# Edits to a nanobody against an EfeO-type cupredoxin-like domain

The nanobody covers a patch of β-strands and adjoining loops on an EfeO-type cupredoxin-like domain-containing protein from Ascidiaceihabitans. This surface combines exposed hydrophobic side chains with small polar residues and several glutamates. All structures and binding outcomes described here are computed by a model, and none is measured.

Target sequence: MLRKIACLAAVAGAFISTPTYAAEHNILVLPTAYFPQTSYVSAGDTLEFANSSLETITVTSVDGEWTTGPLGPEQSATIVVTAGMSRDFIHEGVTDENGDPAVTGIIEFGSAPLK

Starting nanobody: QVQLQESGGGLVQAGGSLRLSCAASGSSVDFKFMGWYRQAPGKQRELVAVINDEDTEYADSVKGRFTISRDNAKNTVYLQMDSLRPEDTAVYYCNAYPSSSTSKLYWGQGTQVTVSS

Residues are numbered sequentially along each chain, without an antibody numbering scheme. At the start, the binder's CDR1, CDR2 and framework cover target Asn26, Leu28, Leu30 and Phe35. Other framework residues meet target Ser52, Leu54 and Glu74, while CDR3 lies across target Glu48, Ala50, Ser52 and Ser76. Each design makes one edit to the baseline, the best design up to that point.

## 1. Proline in place of Ser103

Binder Ser103, in CDR3, rests against target Glu48 and hydrogen-bonds to it, while its backbone bonds to target Ser76. With proline here, the design ranks about the same, and the starting sequence remains the baseline.

Proline stays in contact with Glu48 but makes neither hydrogen bond, and binder Leu105 gains a contact with target Glu74. The bonds may contribute little, or the new contact may offset their loss.

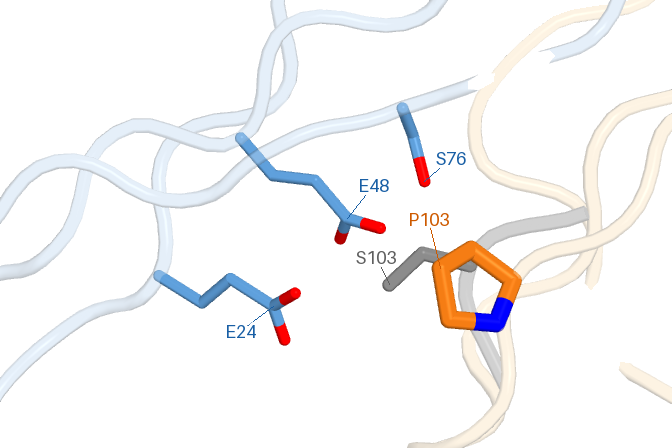
Proline in place of binder Ser103 near target Glu24, Glu48 and Ser76, with the old side chain in gray, the new one in orange and target residues in blue. Dashes in these pictures mark polar contacts in a single prediction; the text goes by what most predictions agree on, which may be fewer bonds.

## 2. Glutamine in place of Glu54

Binder Glu54 sits in CDR2 and has no lasting contact with the target. Glutamine leaves predicted binding essentially unchanged and is not kept. It finds no stable partner either, which suggests that the charge at this position matters little to the interface.

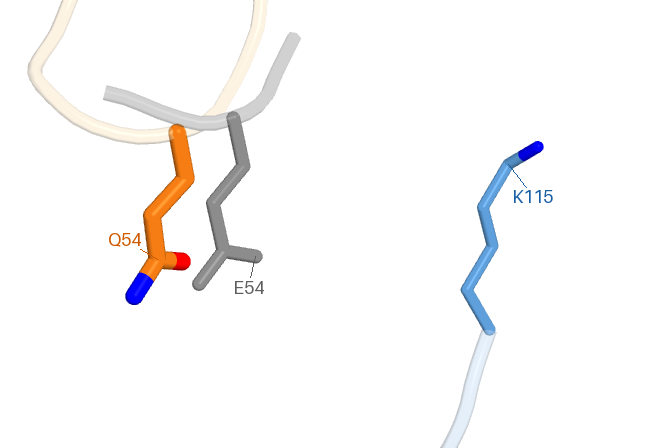
Glutamine in place of binder Glu54, shown with target Lys115.

## 3. Isoleucine in place of Tyr97

In CDR3, binder Tyr97 hydrogen-bonds to target Glu48 and lies against target Ala50. The isoleucine design ranks level with the baseline, so tyrosine stays.

The shorter, nonpolar side chain loses the hydrogen bond and only grazes target Leu28 and Ala50. The contacts do not explain why this loss carries no apparent cost.

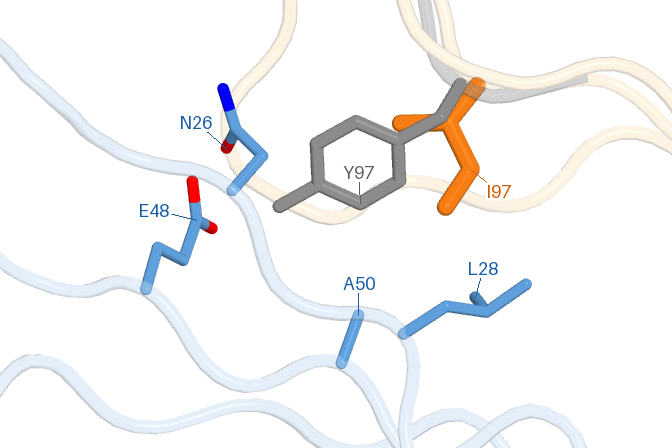
Isoleucine in place of binder Tyr97, with target Asn26, Leu28, Glu48 and Ala50.

## 4. Serine in place of Pro98

Binder Pro98, also in CDR3, makes no persistent contact with the target. Serine is predicted to strengthen binding, and this design becomes the baseline.

Ser98 has no steady target contact of its own, but three other residues of the loop gain one. Binder Ser99 hydrogen-bonds to target Glu24, binder Lys104 forms a salt bridge with target Glu48, and binder Leu105 meets target Glu74. Proline restricts backbone geometry, so its removal probably lets CDR3 settle more closely against these glutamates.

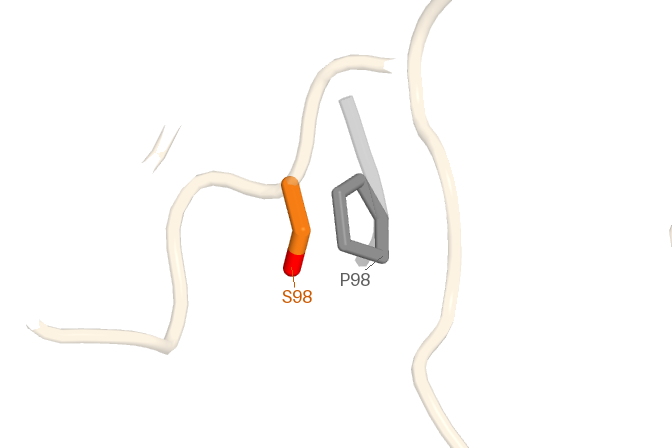
Serine in place of binder Pro98, with no target residue near enough to be drawn.

## 5. Lysine in place of Ser99

In the new baseline, binder Ser99 hydrogen-bonds to target Glu24. With lysine there, the nanobody is less likely to bind, by the model, and the edit is dropped.

Lysine lies against target Glu24 and Glu48 and forms salt bridges with both, so the contacts alone do not account for the result. Exposed salt bridges often yield little net energy, and the cost of fitting and ordering a long side chain here may outweigh them.

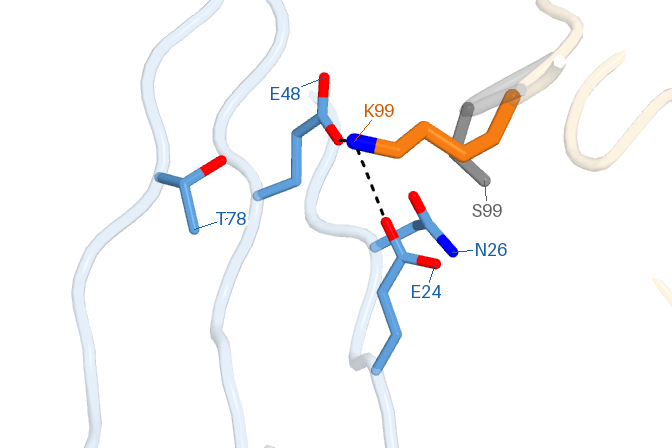
Lysine in place of binder Ser99, with target Glu24, Asn26, Glu48 and Thr78.

## 6. Glutamate in place of Asp55

Binder Asp55 is one of the CDR2 residues that touch target Phe35. Glutamate makes no appreciable difference to the ranking, and aspartate is retained.

The longer acid keeps the Phe35 contact, and binder Gln44 picks up a contact with target Leu54. An extra methylene group appears to be tolerated beside the ring without adding anything useful.

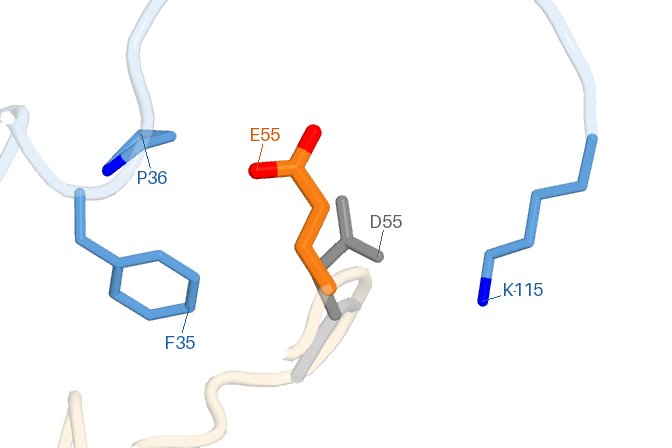
Glutamate in place of binder Asp55, with target Phe35, Pro36 and Lys115.

## 7. Tyrosine in place of Phe33

Binder Phe33, in CDR1, nestles against target Asn26, Ile27, Leu28 and Phe35 in the baseline. Tyrosine, which adds only a hydroxyl, is predicted to impair binding severely. Phenylalanine stays.

Tyr33 hydrogen-bonds to the backbone of Asn26 and still touches Asn26, Leu28 and Phe35, but no longer Ile27. In CDR3, the bond from binder Ser99 to target Glu24 and the salt bridge from binder Lys104 to target Glu48 both disappear. A plausible reading is that this largely hydrophobic site accommodates the hydroxyl only through a shift that disturbs the neighbouring loop.

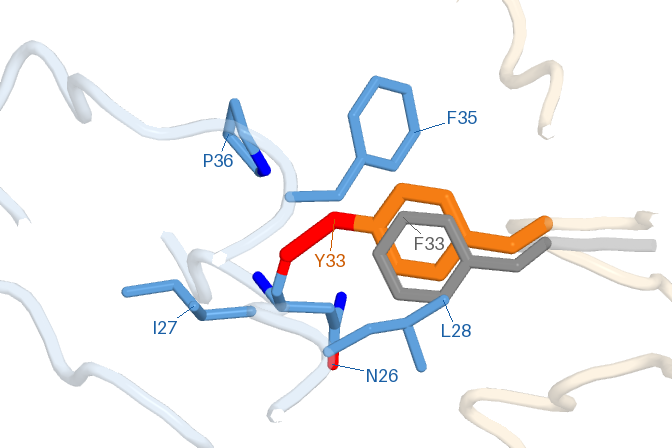
Tyrosine in place of binder Phe33, with target Asn26, Ile27, Leu28, Phe35 and Pro36.

## 8. Glycine in place of Ser99

This edit removes the side chain of binder Ser99, a hydrogen-bond partner of target Glu24. The design ranks better and becomes the baseline, carrying both Ser98 and Gly99.

Glycine only brushes target Glu24 and Asn26, but binder Ser100 now bonds to Glu24 through both its backbone and its side chain. Binder Tyr97 trades packing against target Asn26 for packing against Glu48, and binder Phe33 loses touch with target Ile27 and Phe35. The small size and backbone freedom of glycine likely allow a turn that presents Ser100 to the glutamate.

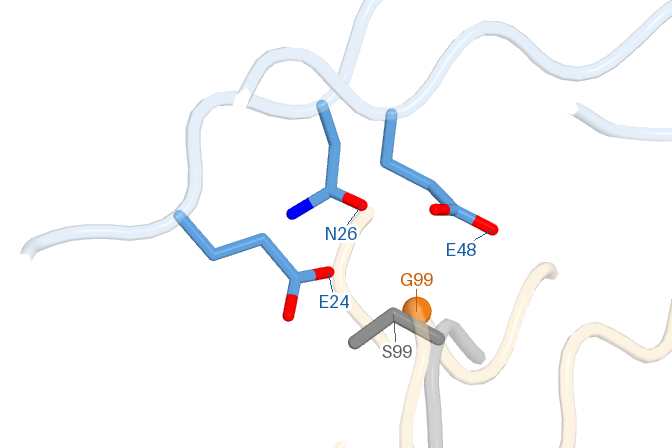
Glycine in place of binder Ser99, with target Glu24, Asn26 and Glu48.

## 9. Phenylalanine in place of Leu105

Binder Leu105, near the end of CDR3, touches target Ser52 and Glu74. Phenylalanine is predicted to improve binding and joins Ser98 and Gly99 in the baseline.

The ring keeps both contacts and also reaches target Leu28, Ala50 and Asn51, while binder Phe33 regains target Ile27 and Phe35. The broad, flat side chain probably fills space over the strands that leucine leaves open, extending the hydrophobic contact around Leu28.

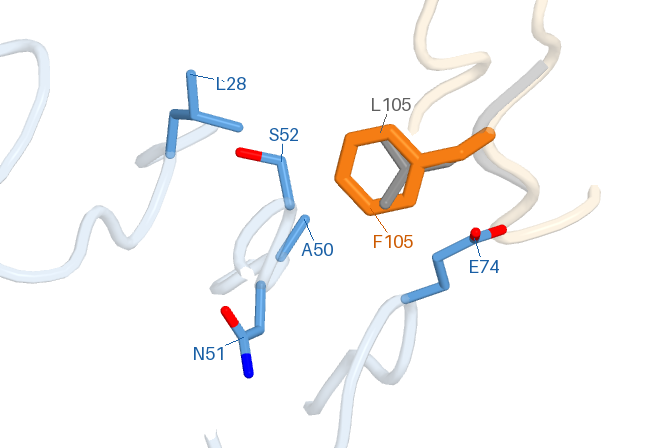
Phenylalanine in place of binder Leu105, with target Leu28, Ala50, Asn51, Ser52 and Glu74.

## 10. Alanine in place of Thr56

Binder Thr56, in CDR2, makes only glancing contact with target Phe35. The alanine design is about as likely to bind as the baseline, by the model, and is not carried forward. Alanine touches Phe35 just as lightly, so the hydroxyl and methyl groups of threonine seem to add little.

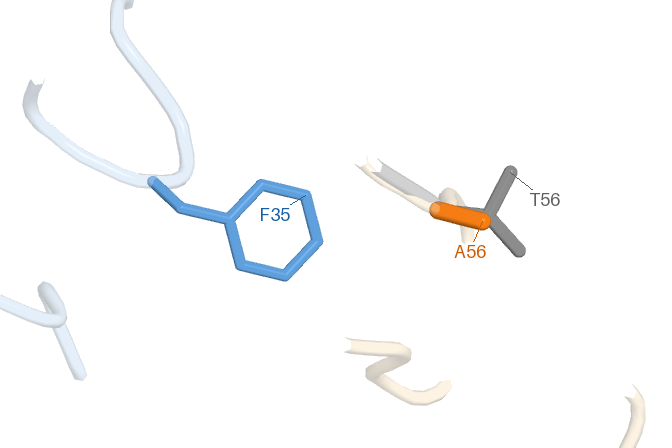
Alanine in place of binder Thr56, shown with target Phe35.

## 11. Tyrosine in place of Gly99

Binder Gly99 now sits just within reach of target Glu24, Asn26 and Glu48. Tyrosine is predicted to weaken binding, and glycine is retained.

The ring lies against Glu24 and Glu48, but binder Ser100 loses both hydrogen bonds to Glu24, and binder Tyr97 loses one to target Ser76. At position 99, glycine outranks serine, and lysine and tyrosine each rank below the smaller residue they replace. Bulk here thus appears to interfere with the fit of the loop.

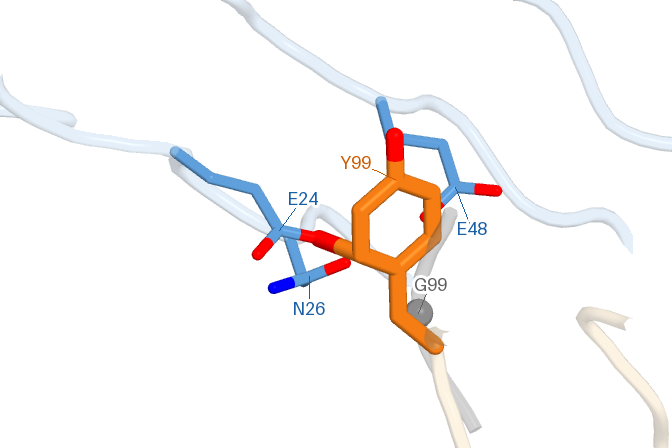
Tyrosine in place of binder Gly99, with target Glu24, Asn26 and Glu48.

## 12. Valine in place of Ile51

Binder Ile51, in CDR2, has only marginal contact with target Phe35. Valine leaves the ranking much as it is, and the baseline stands. Its contact with Phe35 is equally faint, consistent with a side chain that plays little direct part in the interface.

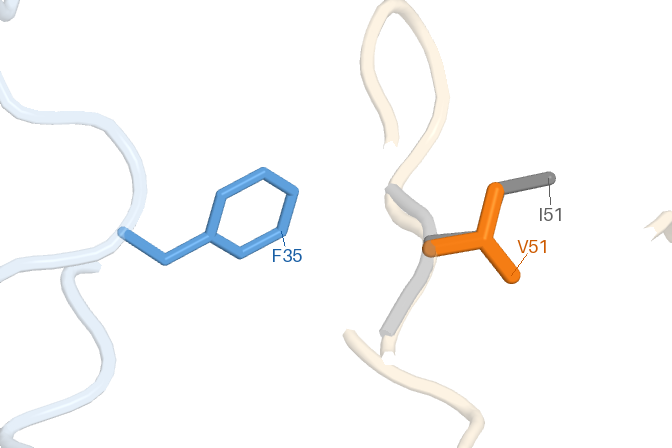
Valine in place of binder Ile51, shown with target Phe35.

## 13. Histidine in place of Ser100

Binder Ser100 holds target Glu24 with one backbone and one side-chain hydrogen bond. Histidine has no clear effect on predicted binding, so serine stays.

The backbone bond survives, while the imidazole rests on Glu24 and hydrogen-bonds to target Glu48. Exchanging one glutamate partner for another may be an even trade, or the backbone bond may be the one that matters.

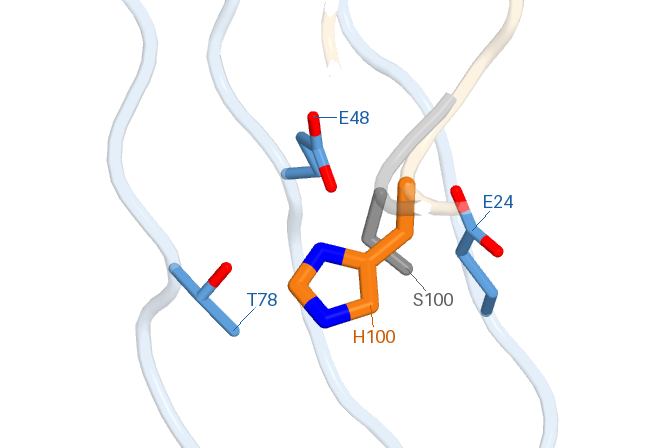
Histidine in place of binder Ser100, with target Glu24, Glu48 and Thr78.

## 14. Histidine in place of Ser103

In the current baseline, binder Ser103 hydrogen-bonds to target Glu48. The histidine design ranks about equally and is not adopted.

Histidine bonds to both Glu48 and target Ser76. Since neither removing hydrogen bonds with proline nor adding one with histidine moves the prediction, this position seems permissive.

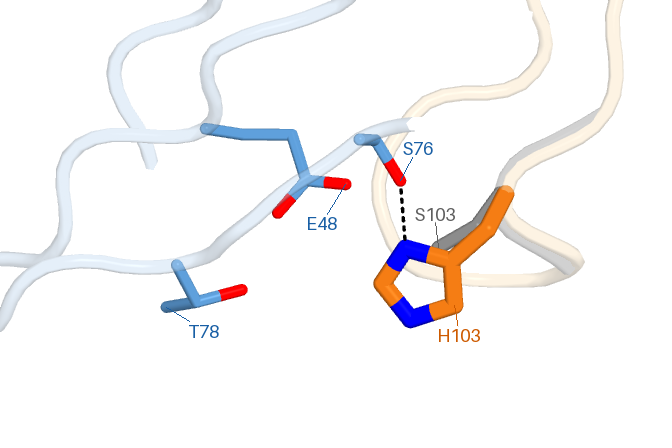
Histidine in place of binder Ser103, with target Glu48, Ser76 and Thr78.

## 15. Leucine in place of Lys32

Binder Lys32, in CDR1, leans against target Asn26. The leucine design ranks worse, and lysine is kept.

Leucine preserves the Asn26 contact, and the backbone of binder Ser100 gains a bond to target Glu48. However, binder Tyr37 no longer packs against target Ser52, and binder Tyr97 loses its packing with Glu48 and its bond to target Ser76. The cost may come from these indirect changes, or from removing a positive charge near an acidic surface.

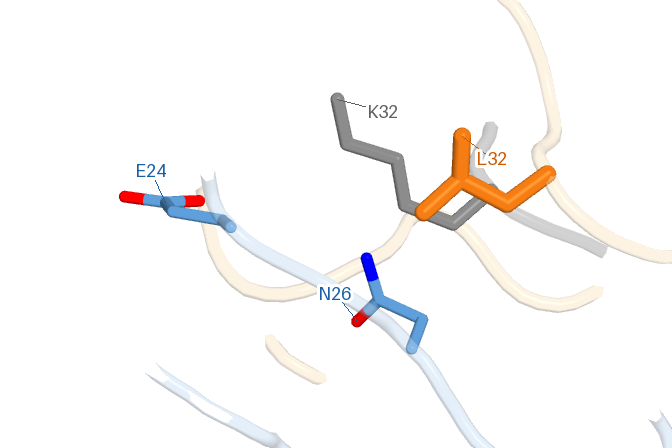
Leucine in place of binder Lys32, with target Glu24 and Asn26.

## 16. Glutamine in place of Phe105

Binder Phe105 spans target Leu28, Ala50, Asn51, Ser52 and Glu74. By the model, glutamine makes the nanobody less likely to bind, so phenylalanine remains.

Glutamine hydrogen-bonds to the backbone of Asn51 and touches Ser52 and Glu74, but gives up Leu28 and Ala50. Binder Tyr37 and Trp107 lose their packing against target Ser52 and Glu74, respectively, and binder Ser103 loses its bond to target Glu48. Both leucine and glutamine miss Leu28 and Ala50 and rank below phenylalanine, which suggests that covering this nonpolar spot is worth more than a polar bond.

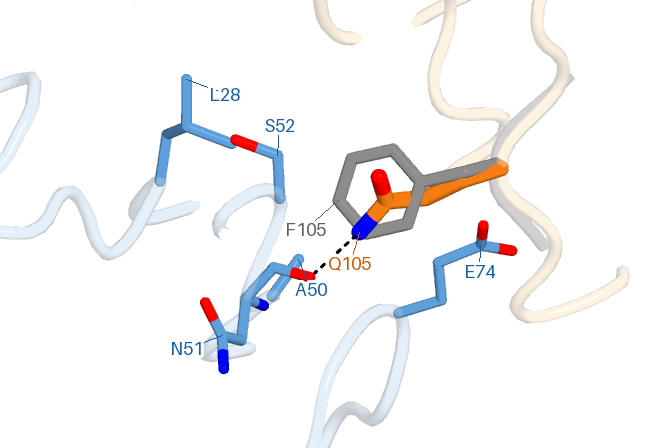
Glutamine in place of binder Phe105, with target Leu28, Ala50, Asn51, Ser52 and Glu74.

## 17. Asparagine in place of Asp55

This edit removes the charge of binder Asp55, which lies against target Phe35. Predicted binding is about the same, and the baseline is unchanged.

Asparagine keeps the Phe35 contact, although binder Gln44 and Trp107 stop packing against target Leu54 and Glu74, respectively. Aspartate, glutamate and asparagine all fare alike, so neither charge nor exact length appears critical here.

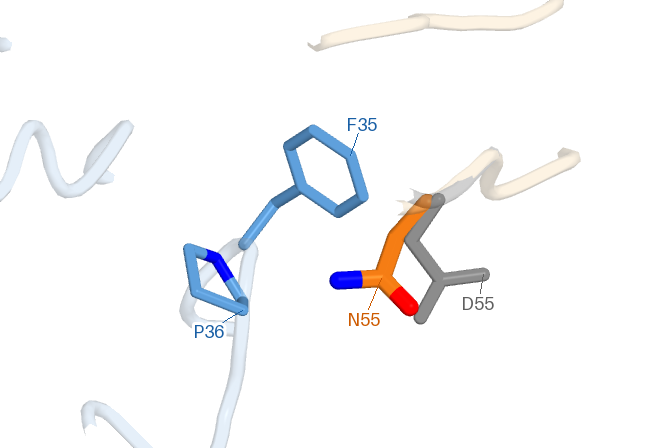
Asparagine in place of binder Asp55, with target Phe35 and Pro36.

## The final design and what the target favors

The best design overall is design 9, with serine in place of Pro98, glycine in place of Ser99 and phenylalanine in place of Leu105. It ranks far better than the starting nanobody, and its interface is predicted with confidence.

Final nanobody: QVQLQESGGGLVQAGGSLRLSCAASGSSVDFKFMGWYRQAPGKQRELVAVINDEDTEYADSVKGRFTISRDNAKNTVYLQMDSLRPEDTAVYYCNAYSGSSTSKFYWGQGTQVTVSS

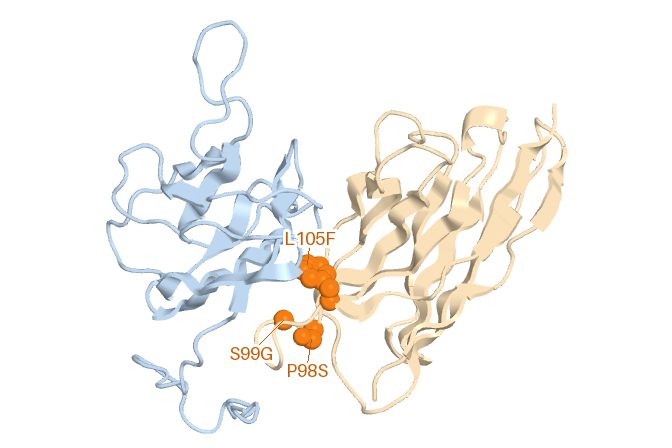
The whole final complex, with the target in pale blue, the binder in pale orange and the side chains that differ from the start as orange spheres.

The predictions favor nonpolar aromatic rings around target Leu28. Binder Phe33 covers it together with target Asn26, Ile27 and Phe35, and binder Phe105 extends the coverage to target Ala50, Asn51, Ser52 and Glu74. Around them, CDR2 contacts target Phe35, while binder framework residues Tyr37, Gln44, Arg45, Leu47 and Trp107 meet target Leu30, Ser52, Leu54 and Glu74. No edit tests these framework positions.

Beside target Glu24 and Glu48, the model prefers a CDR3 that can apparently settle close, with serine over proline at binder position 98, glycine at 99 and a backbone hydrogen bond from position 100 to Glu24. It also prefers lysine to leucine at binder position 32. Binder positions 51, 54, 55, 56, 97, 100 and 103 tolerate the substitutions tried, without gain.

The predictions argue most strongly against a hydroxyl on the ring at binder position 33, and also against bulky side chains at 99 and polar glutamine at 105. Tyr33, Lys99 and Gln105 each add a hydrogen bond or salt bridge and still rank worse, so on this surface the modelled benefit seems to come from nonpolar coverage and the fit of the whole loop more than from any added polar contact.